Substitutions in a minibinder against a CBS domain-containing protein

The target was a CBS domain-containing protein from unclassified Acidobacteriota.

Target sequence: MEAYISSVTAKRSTKQSSAGFCRRFRMSEETLVKDVMSSPVITISAQSELLDVALLMRQSGIRHVLVMEGERLVGVLTDRDMQRCAPSRLVPITQEEYNAVFENTSVERVMTRDPRTIQPQAKLLDAIAAFQEMRHGCLPVVDAGRVVGILTRWDLLEAFRQTLLGLPISRPASLQR

Starting sequence of the 71-residue minibinder: SDERFIEEIRSRPEIDNPLDVALLRRFVKNQVRFGRFDESFLDGFSGQIQEIIREEHERALREMEERRRRQ

A model of the two together, with the target as the first chain:
Amino acid sequence: MEAYISSVTAKRSTKQSSAGFCRRFRMSEETLVKDVMSSPVITISAQSELLDVALLMRQSGIRHVLVMEGERLVGVLTDRDMQRCAPSRLVPITQEEYNAVFENTSVERVMTRDPRTIQPQAKLLDAIAAFQEMRHGCLPVVDAGRVVGILTRWDLLEAFRQTLLGLPISRPASLQR
Amino acid sequence: SDERFIEEIRSRPEIDNPLDVALLRRFVKNQVRFGRFDESFLDGFSGQIQEIIREEHERALREMEERRRRQ
């Protein structure tokens, strides 16, 4: 009984010793994109087939994939984009017709080109403002020309949930969203 | 990965999801195209999935033969 209580108390003491502890319990004007963003980022080549994207999303449980040409970010592809190119369940088609859609449609034709990006050192408030102006729920995070993460509306909601629960804001370990 | 997907499919009694069928057919086609298809690959799949694999195997072989005739 006391050992369990002591373990919980020790966890709280560790939180109090951090210089930024109180700020990490709450989203604030000082919260940075890098504090909330998803990392590492899952990417795919612009030369990949749409079925490679579908497989990646299926197996990784992700909804946003960054599209690269070499080290250069050229686009974003979402599960919504994939659904728009896939035949509707309301229209009966053969398996061959279904396959042809994926074989004949390139990643480059489906992706959102030249996505808006943000730096990891930017304030989270600036990212929120960007999301309010955008139709897409994804901001690639780029530092010195390199992709270092991705920020989604789900990441913002999770950070907000953590704040409401009195938990420290932490970067997602999961690649779920 | 393709291998992870194939092992997942191997455990199923059937597949009827069009995406899963498309992924399986592409895998088989590539194995045939690059000379890596072996009949032992069928081992462990359900009869329904084996039929899908056999159909694609035969399709891939016909496509390769047609390409040779054009050259």

All structures, and all gains, losses and ties described here, were computed rather than measured.

In round 1, the binder substitutions p.Asn17Asp + p.Glu65Ala were predicted to improve binding over the starting design. Neither Asn17, in a loop, nor Glu65, in helix 3, had made a lasting contact with the target. Ala65 made none either, whereas Asp17 grazed target Arg58. Binder Phe5 lost its packing against that arginine, and binder Leu19 against target Tyr98. A carboxylate near the positive Arg58 may have helped, but the substitutions were not tested separately. This variant became the incumbent, the best design so far and the basis for further changes.

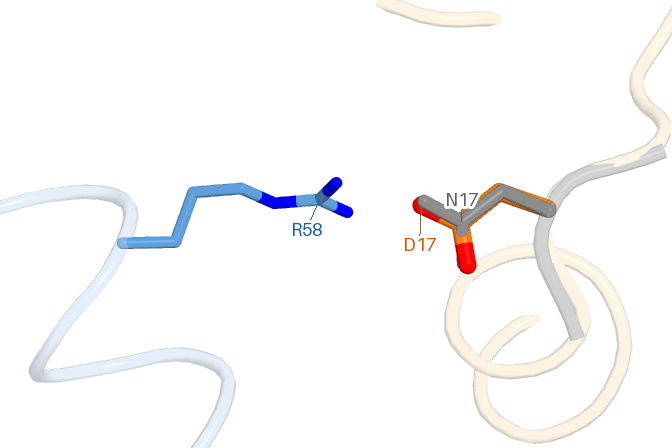
The p.Asn17Asp site beside target Arg58, with the old side chain in gray, the new one in orange and the target residue in blue. Here and below, any dashes link polar atoms that lie close in one sampled model; only those that persist from model to model count as bonds in the text.

Round 2 introduced p.Gly47Pro, and predicted affinity was essentially unchanged. This helix 3 position did not engage the target as either flexible glycine or rigid proline, and the incumbent was retained.

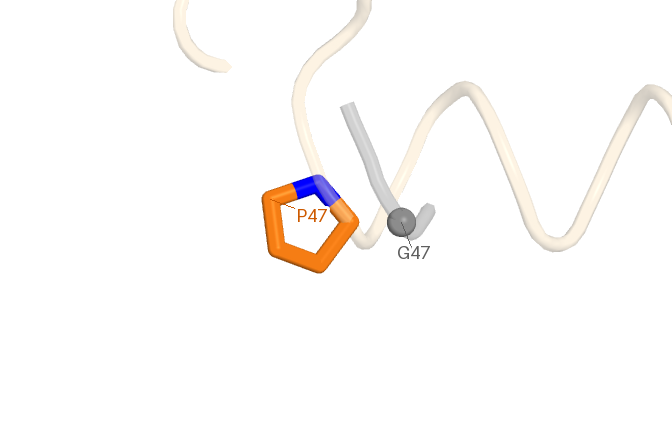
The p.Gly47Pro site, with no target residue near enough to be drawn.

In round 3, p.Arg4Met + p.Asp20His + p.Arg26His came out far behind in the prediction. In the incumbent, Arg4 of helix 1 lay against target Gln59. On helix 2, Asp20 formed a salt bridge with target Arg58, while Arg26 paired with target Glu49 and Asp52 and rested on Leu51. The variant could not be placed reliably on the target and was discarded. Histidine is mostly uncharged at neutral pH, so the loss of both sets of ion pairs was a plausible cause, although no single substitution could be blamed.

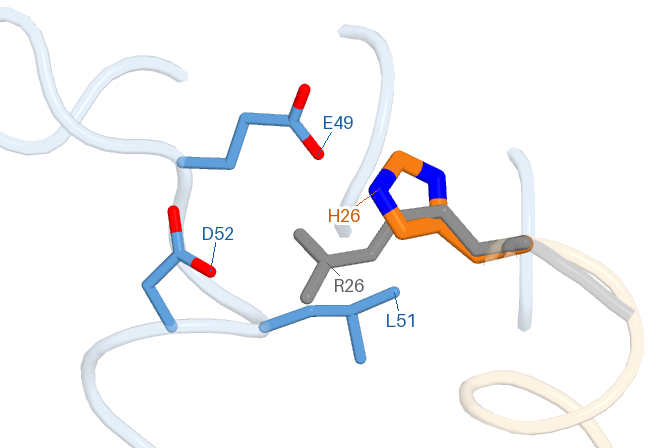
The p.Arg26His site with target Glu49, Leu51 and Asp52, the variant superimposed on the earlier design's pose.

Round 4 tested p.Leu23Phe, which was computed to be neutral and was not kept. Leu23, in helix 2, sat against target Leu51 and Leu55, and phenylalanine preserved both contacts while also reaching Ala54. This hydrophobic patch apparently had room for a ring but offered little reward for it.

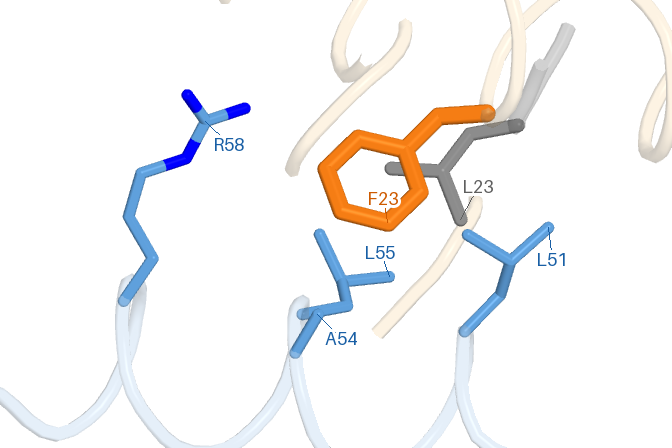
The p.Leu23Phe site among target Leu51, Ala54, Leu55 and Arg58.

With p.Ser1Gly + p.Ala22Leu in round 5, predicted affinity was lower. The N-terminal Ser1 had made a backbone hydrogen bond to target Gln59, which glycine only brushed. Ala22, in helix 2, had fitted against target Leu51 and Tyr98, whereas leucine met Leu51, Asn99 and Phe102. Binder Phe5 gained packing with target Arg58, and binder Leu19 exchanged target Ala54 for Tyr98 and Phe102. However, binder Leu23 lost target Leu51, and binder Arg25 lost its salt bridge to target Glu96. The larger side chain may have shifted helix 2, though the weakened terminal contact could also have mattered. Neither substitution was retained.

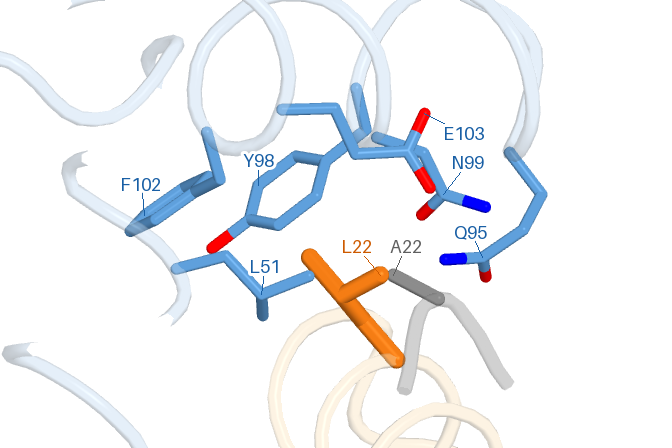
The p.Ala22Leu site with target Leu51, Gln95, Tyr98, Asn99, Phe102 and Glu103.

The round 6 variant, p.Arg25Gln, was predicted to bind better. At this helix 2 position, a salt bridge to target Glu96 gave way to a hydrogen bond to target Asn99, and binder Leu19 gained contact with target Phe102. Exposed salt bridges often contribute little because water competes for both charges, and the shorter, neutral amide may have let the helix settle more comfortably. Gln25 was carried forward.

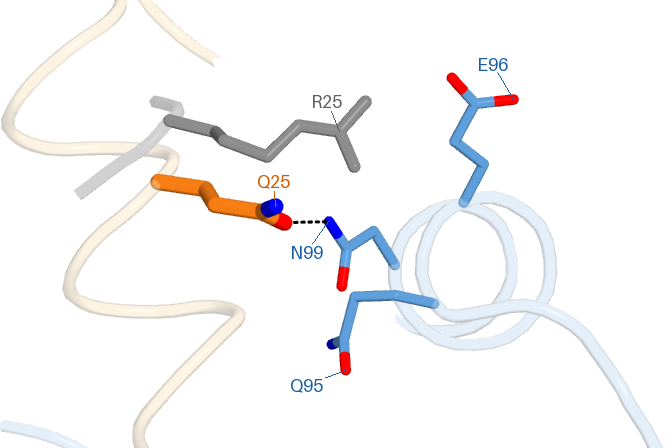
The p.Arg25Gln site with target Gln95, Glu96 and Asn99.

In round 7, p.Leu23Ile came out level with the incumbent in the prediction. The β-branched isoleucine stayed on target Leu55 but no longer reached Leu51, and binder Asp2 came near the similarly charged target Asp52. Neither change carried an evident cost, and the incumbent stood.

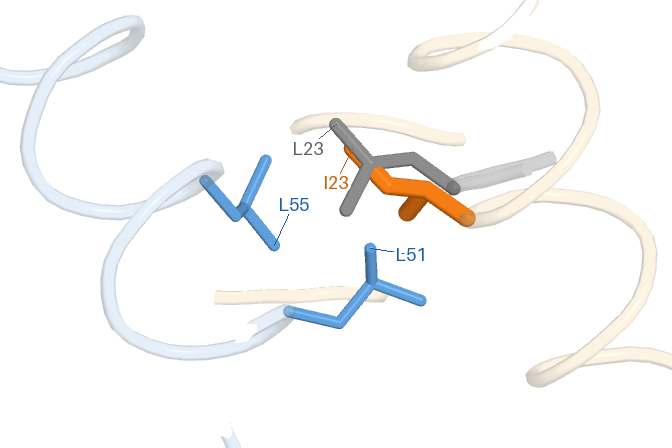
The p.Leu23Ile site beside target Leu51 and Leu55.

Round 8 examined p.Phe34Glu, which made no appreciable difference to predicted binding and was set aside. Neither side chain at this helix 2 position held a contact with the target. Elsewhere, binder Leu19 parted from target Phe102, and binder Arg59 lost its salt bridge to target Glu96, suggesting that neither interaction was essential.

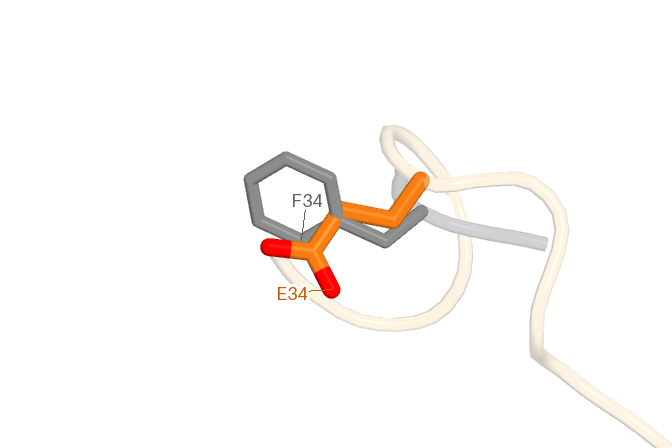
The p.Phe34Glu site, with no target residue within drawing range.

In round 9, p.Leu23Tyr + p.Arg26Ile was predicted to bind about as well as the incumbent. Tyr23 covered target Leu51 and Leu55, as leucine had. Ile26 gave up the salt bridges to target Glu49 and Asp52 and lay against Leu51, Asn99 and Glu103. Among other rearrangements, binder Leu19 reached target Arg58, binder Ala22 moved from target Leu51 to Phe102, and binder Ser1 lost its hydrogen bond. New packing may have offset the missing polar interactions. The pair was not adopted.

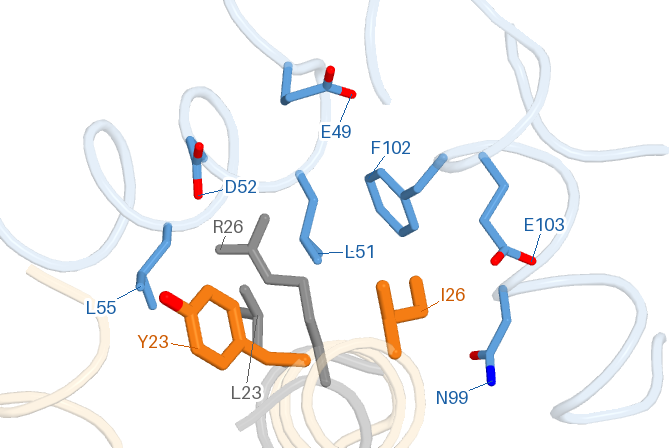
The p.Leu23Tyr + p.Arg26Ile sites with target Glu49, Leu51, Asp52, Leu55, Asn99, Phe102 and Glu103.

Round 10 combined p.Phe5Gly + p.Leu19Phe + p.Gln25Leu and was computed to be strongly unfavorable. In the incumbent, Phe5 of helix 1 covered target Leu55, Leu19 of helix 2 contacted target Ala54 and Phe102, and Gln25 bonded to target Asn99. No dependable binding arrangement emerged for the variant, which was dropped. Glycine removed an aromatic side chain and tends to destabilize helices, while leucine lacked the hydrogen-bonding amide. Either could have contributed, but their effects could not be separated from that of Phe19.

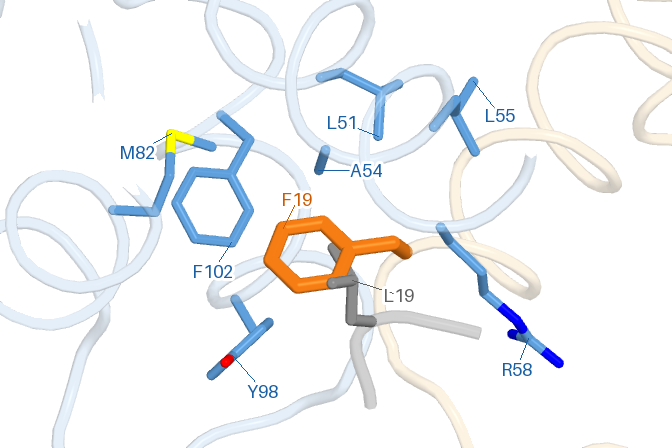
The p.Leu19Phe site with target Leu51, Ala54, Leu55, Arg58, Met82, Tyr98 and Phe102.

In round 11, p.Arg4Trp + p.Pro18Asp + p.Arg26Lys was predicted to impair binding, and the incumbent remained. Trp4 leaned on target Gln59, which Arg4 had only skimmed. Asp18, at the start of helix 2, kept proline's backbone hydrogen bond to target Gln95 and its contact with Tyr98. Lys26 likewise retained arginine's partners, target Glu49, Leu51 and Asp52. The contacts therefore did not explain the decline.

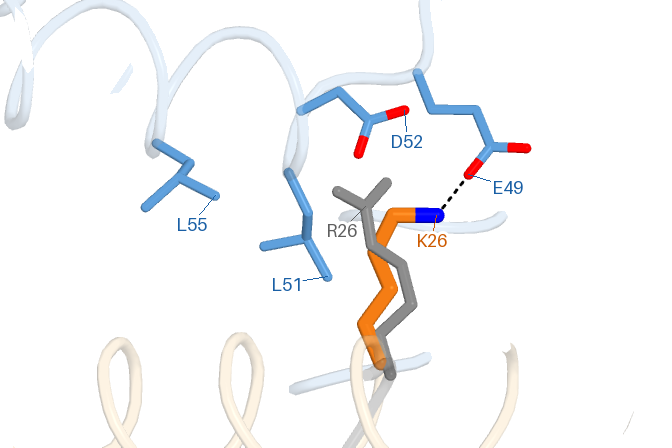
The p.Arg26Lys site with target Glu49, Leu51, Asp52 and Leu55.

Round 12 combined p.Ile6Leu + p.Leu23Ile + p.Phe45Met, and predicted affinity was much higher. Position 6, in helix 1, and position 45, in a loop, had no persistent target contact before or after. Position 23 shifted from target Leu51 and Leu55 to Ala54, Leu55 and Arg58, while binder Leu19 left target Ala54. The binder's N-terminus became more involved: the hydrogen bond from Ser1 to target Gln59 now joined the two backbones, Asp2 also bonded to that glutamine, and Arg4 met target Ser60. Because p.Leu23Ile alone had been neutral on the same incumbent, the gain appeared to need at least one of the other substitutions, perhaps through repacking within the binder. All three entered the new incumbent.

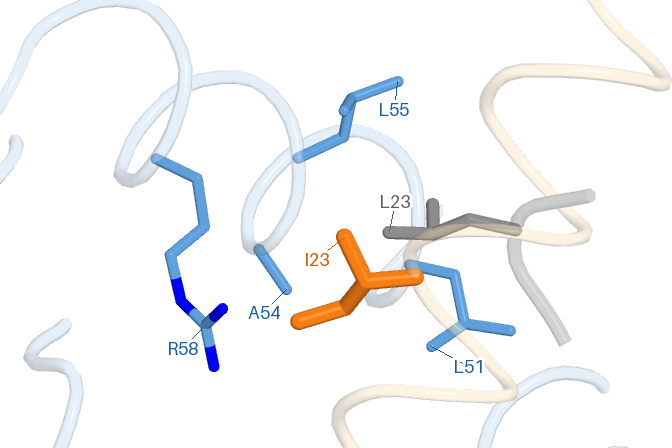
The p.Leu23Ile site among target Leu51, Ala54, Leu55 and Arg58.

The round 13 variant, p.Leu19Ile + p.Arg26Trp + p.Arg59Asn, was predicted to bind worse. Ile19 stayed against target Tyr98 and Phe102 but lost leucine's backbone hydrogen bond to Tyr98. Arg26 had by then been forming salt bridges with target Glu49, Asp52 and Glu103. Tryptophan covered these residues and Leu51, and hydrogen-bonded to Asp52, but supplied no countercharge. Position 59, in helix 3, was uninvolved in both designs. Binder Arg4, Ala22 and Asn30 also lost contacts with target Gly61, Leu51 and Asp52, respectively. A bulky neutral ring may have suited the acidic patch poorly, though its effect was not isolated. The variant was not kept.

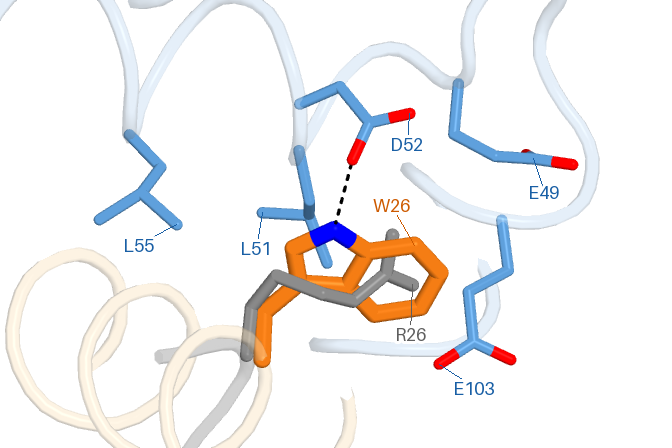
The p.Arg26Trp site with target Glu49, Leu51, Asp52, Leu55 and Glu103.

Round 14 tested p.Leu19Phe alone, and the prediction was a near tie that left the incumbent in place. Phenylalanine preserved leucine's interactions with target Tyr98 and Phe102 and extended to Ala54, Met82 and Gln83. Binder Arg4 gained a hydrogen bond to the backbone of target Arg58, while binder Phe5 lost contact with target Gln59. As at position 23, broader packing did not raise predicted affinity. This tolerance also suggested that the other two substitutions drove the loss in round 10, although the incumbent had changed since.

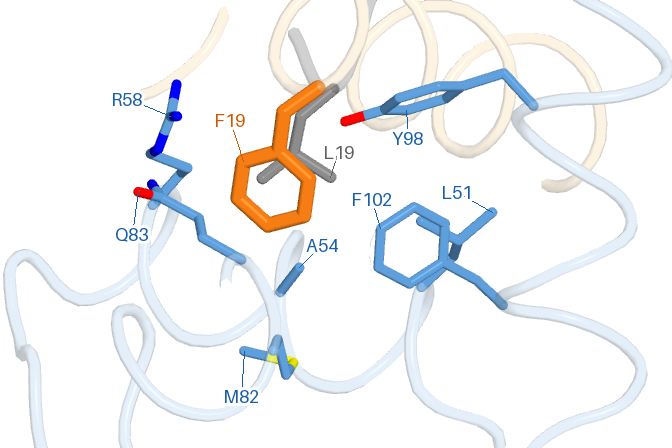
The p.Leu19Phe site with target Leu51, Ala54, Arg58, Met82, Gln83, Tyr98 and Phe102.

In round 15, p.Ser1Ala + p.Leu19Trp + p.Ile23Thr lowered predicted affinity sharply and was rejected. The original residues had engaged target Gln59 (Ser1), Tyr98 and Phe102 (Leu19), and Ala54, Leu55 and Arg58 (Ile23). The variant's placement was too uncertain for new contacts to be assigned. Tryptophan may have overfilled a site that accepted phenylalanine, and the smaller, polar threonine may have matched the hydrophobic patch badly.

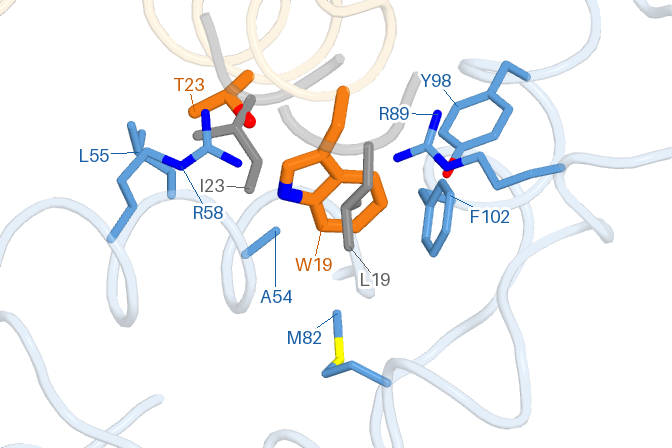
The p.Leu19Trp + p.Ile23Thr sites with target Ala54, Leu55, Arg58, Met82, Arg89, Tyr98 and Phe102.

In round 16, p.Leu19Val + p.Ala22Gly + p.Arg26Glu was predicted to bind far worse and was not adopted. Leu19 and Ala22 had together covered target Leu51, Tyr98 and Phe102, and Arg26 had paired with target Glu49, Asp52 and Glu103. Modelling gave no trustworthy complex for the variant. Reduced hydrophobic bulk, a glycine within helix 2 and a negative charge facing acidic residues were all plausible contributors.

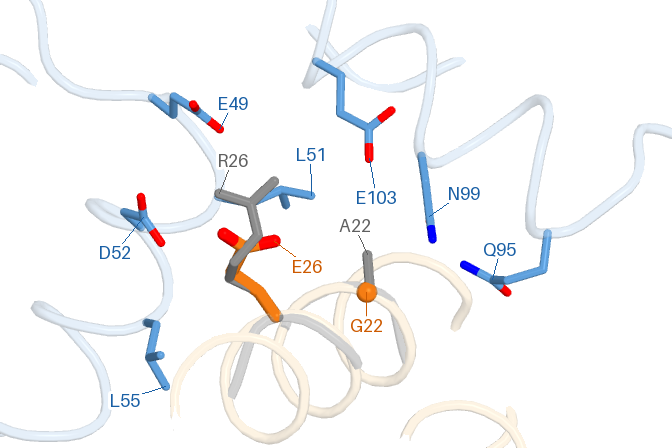
The p.Ala22Gly + p.Arg26Glu sites with target Glu49, Leu51, Asp52, Leu55, Gln95, Asn99 and Glu103, the variant superimposed on the earlier design's pose.

The best design overall was that of round 12, which carried p.Ile6Leu + p.Asn17Asp + p.Leu23Ile + p.Arg25Gln + p.Phe45Met + p.Glu65Ala. It was predicted to bind far better than the starting design, and its interface was modelled with confidence.

Final sequence: SDERFLEEIRSRPEIDDPLDVAILQRFVKNQVRFGRFDESFLDGMSGQIQEIIREEHERALREMAERRRRQ

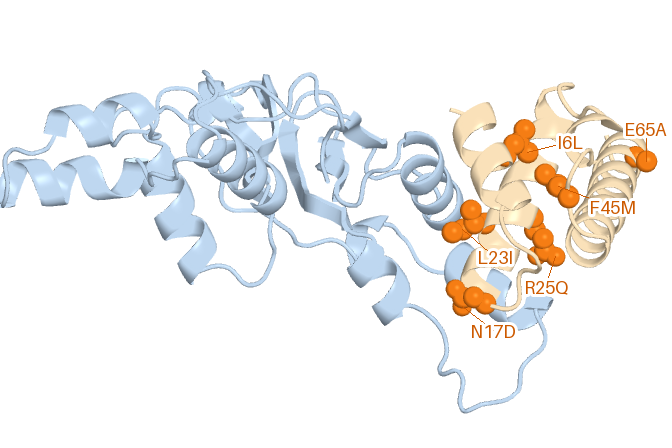
The whole final complex, with the target in pale blue, the binder in pale orange and side chains that differ from the start as orange spheres.

Taken together, the predictions favored a binder whose helix 2 presented a hydrophobic face to target Leu51, Ala54, Leu55, Tyr98 and Phe102, with binder Phe5 and Phe27 adding cover over Leu55. Binder position 19 accepted leucine or phenylalanine, position 22 did best as alanine, and position 23 suited a sizeable, largely nonpolar side chain, with isoleucine alongside Leu6 and Met45 the best combination.

Around that face, the favored design offered complementary polar groups. Binder Glu8 and Asp20 paired with target Arg58, and binder Arg26 with target Glu49, Asp52 and Glu103, although Ile26 was tolerated together with Tyr23. A neutral glutamine at position 25, bonding to target Asn99, gave the only predicted gain traceable to a single substitution. The binder's N-terminus held target Gln59, and binder Pro18 and Val21 met target Gln95. The predictions disfavored combinations that placed glycine at binder position 5 or 22, leucine at 22, tryptophan or a β-branched residue at 19, threonine at 23, histidine at 20, or histidine, lysine, tryptophan or glutamate at 26, though none of these was tested alone.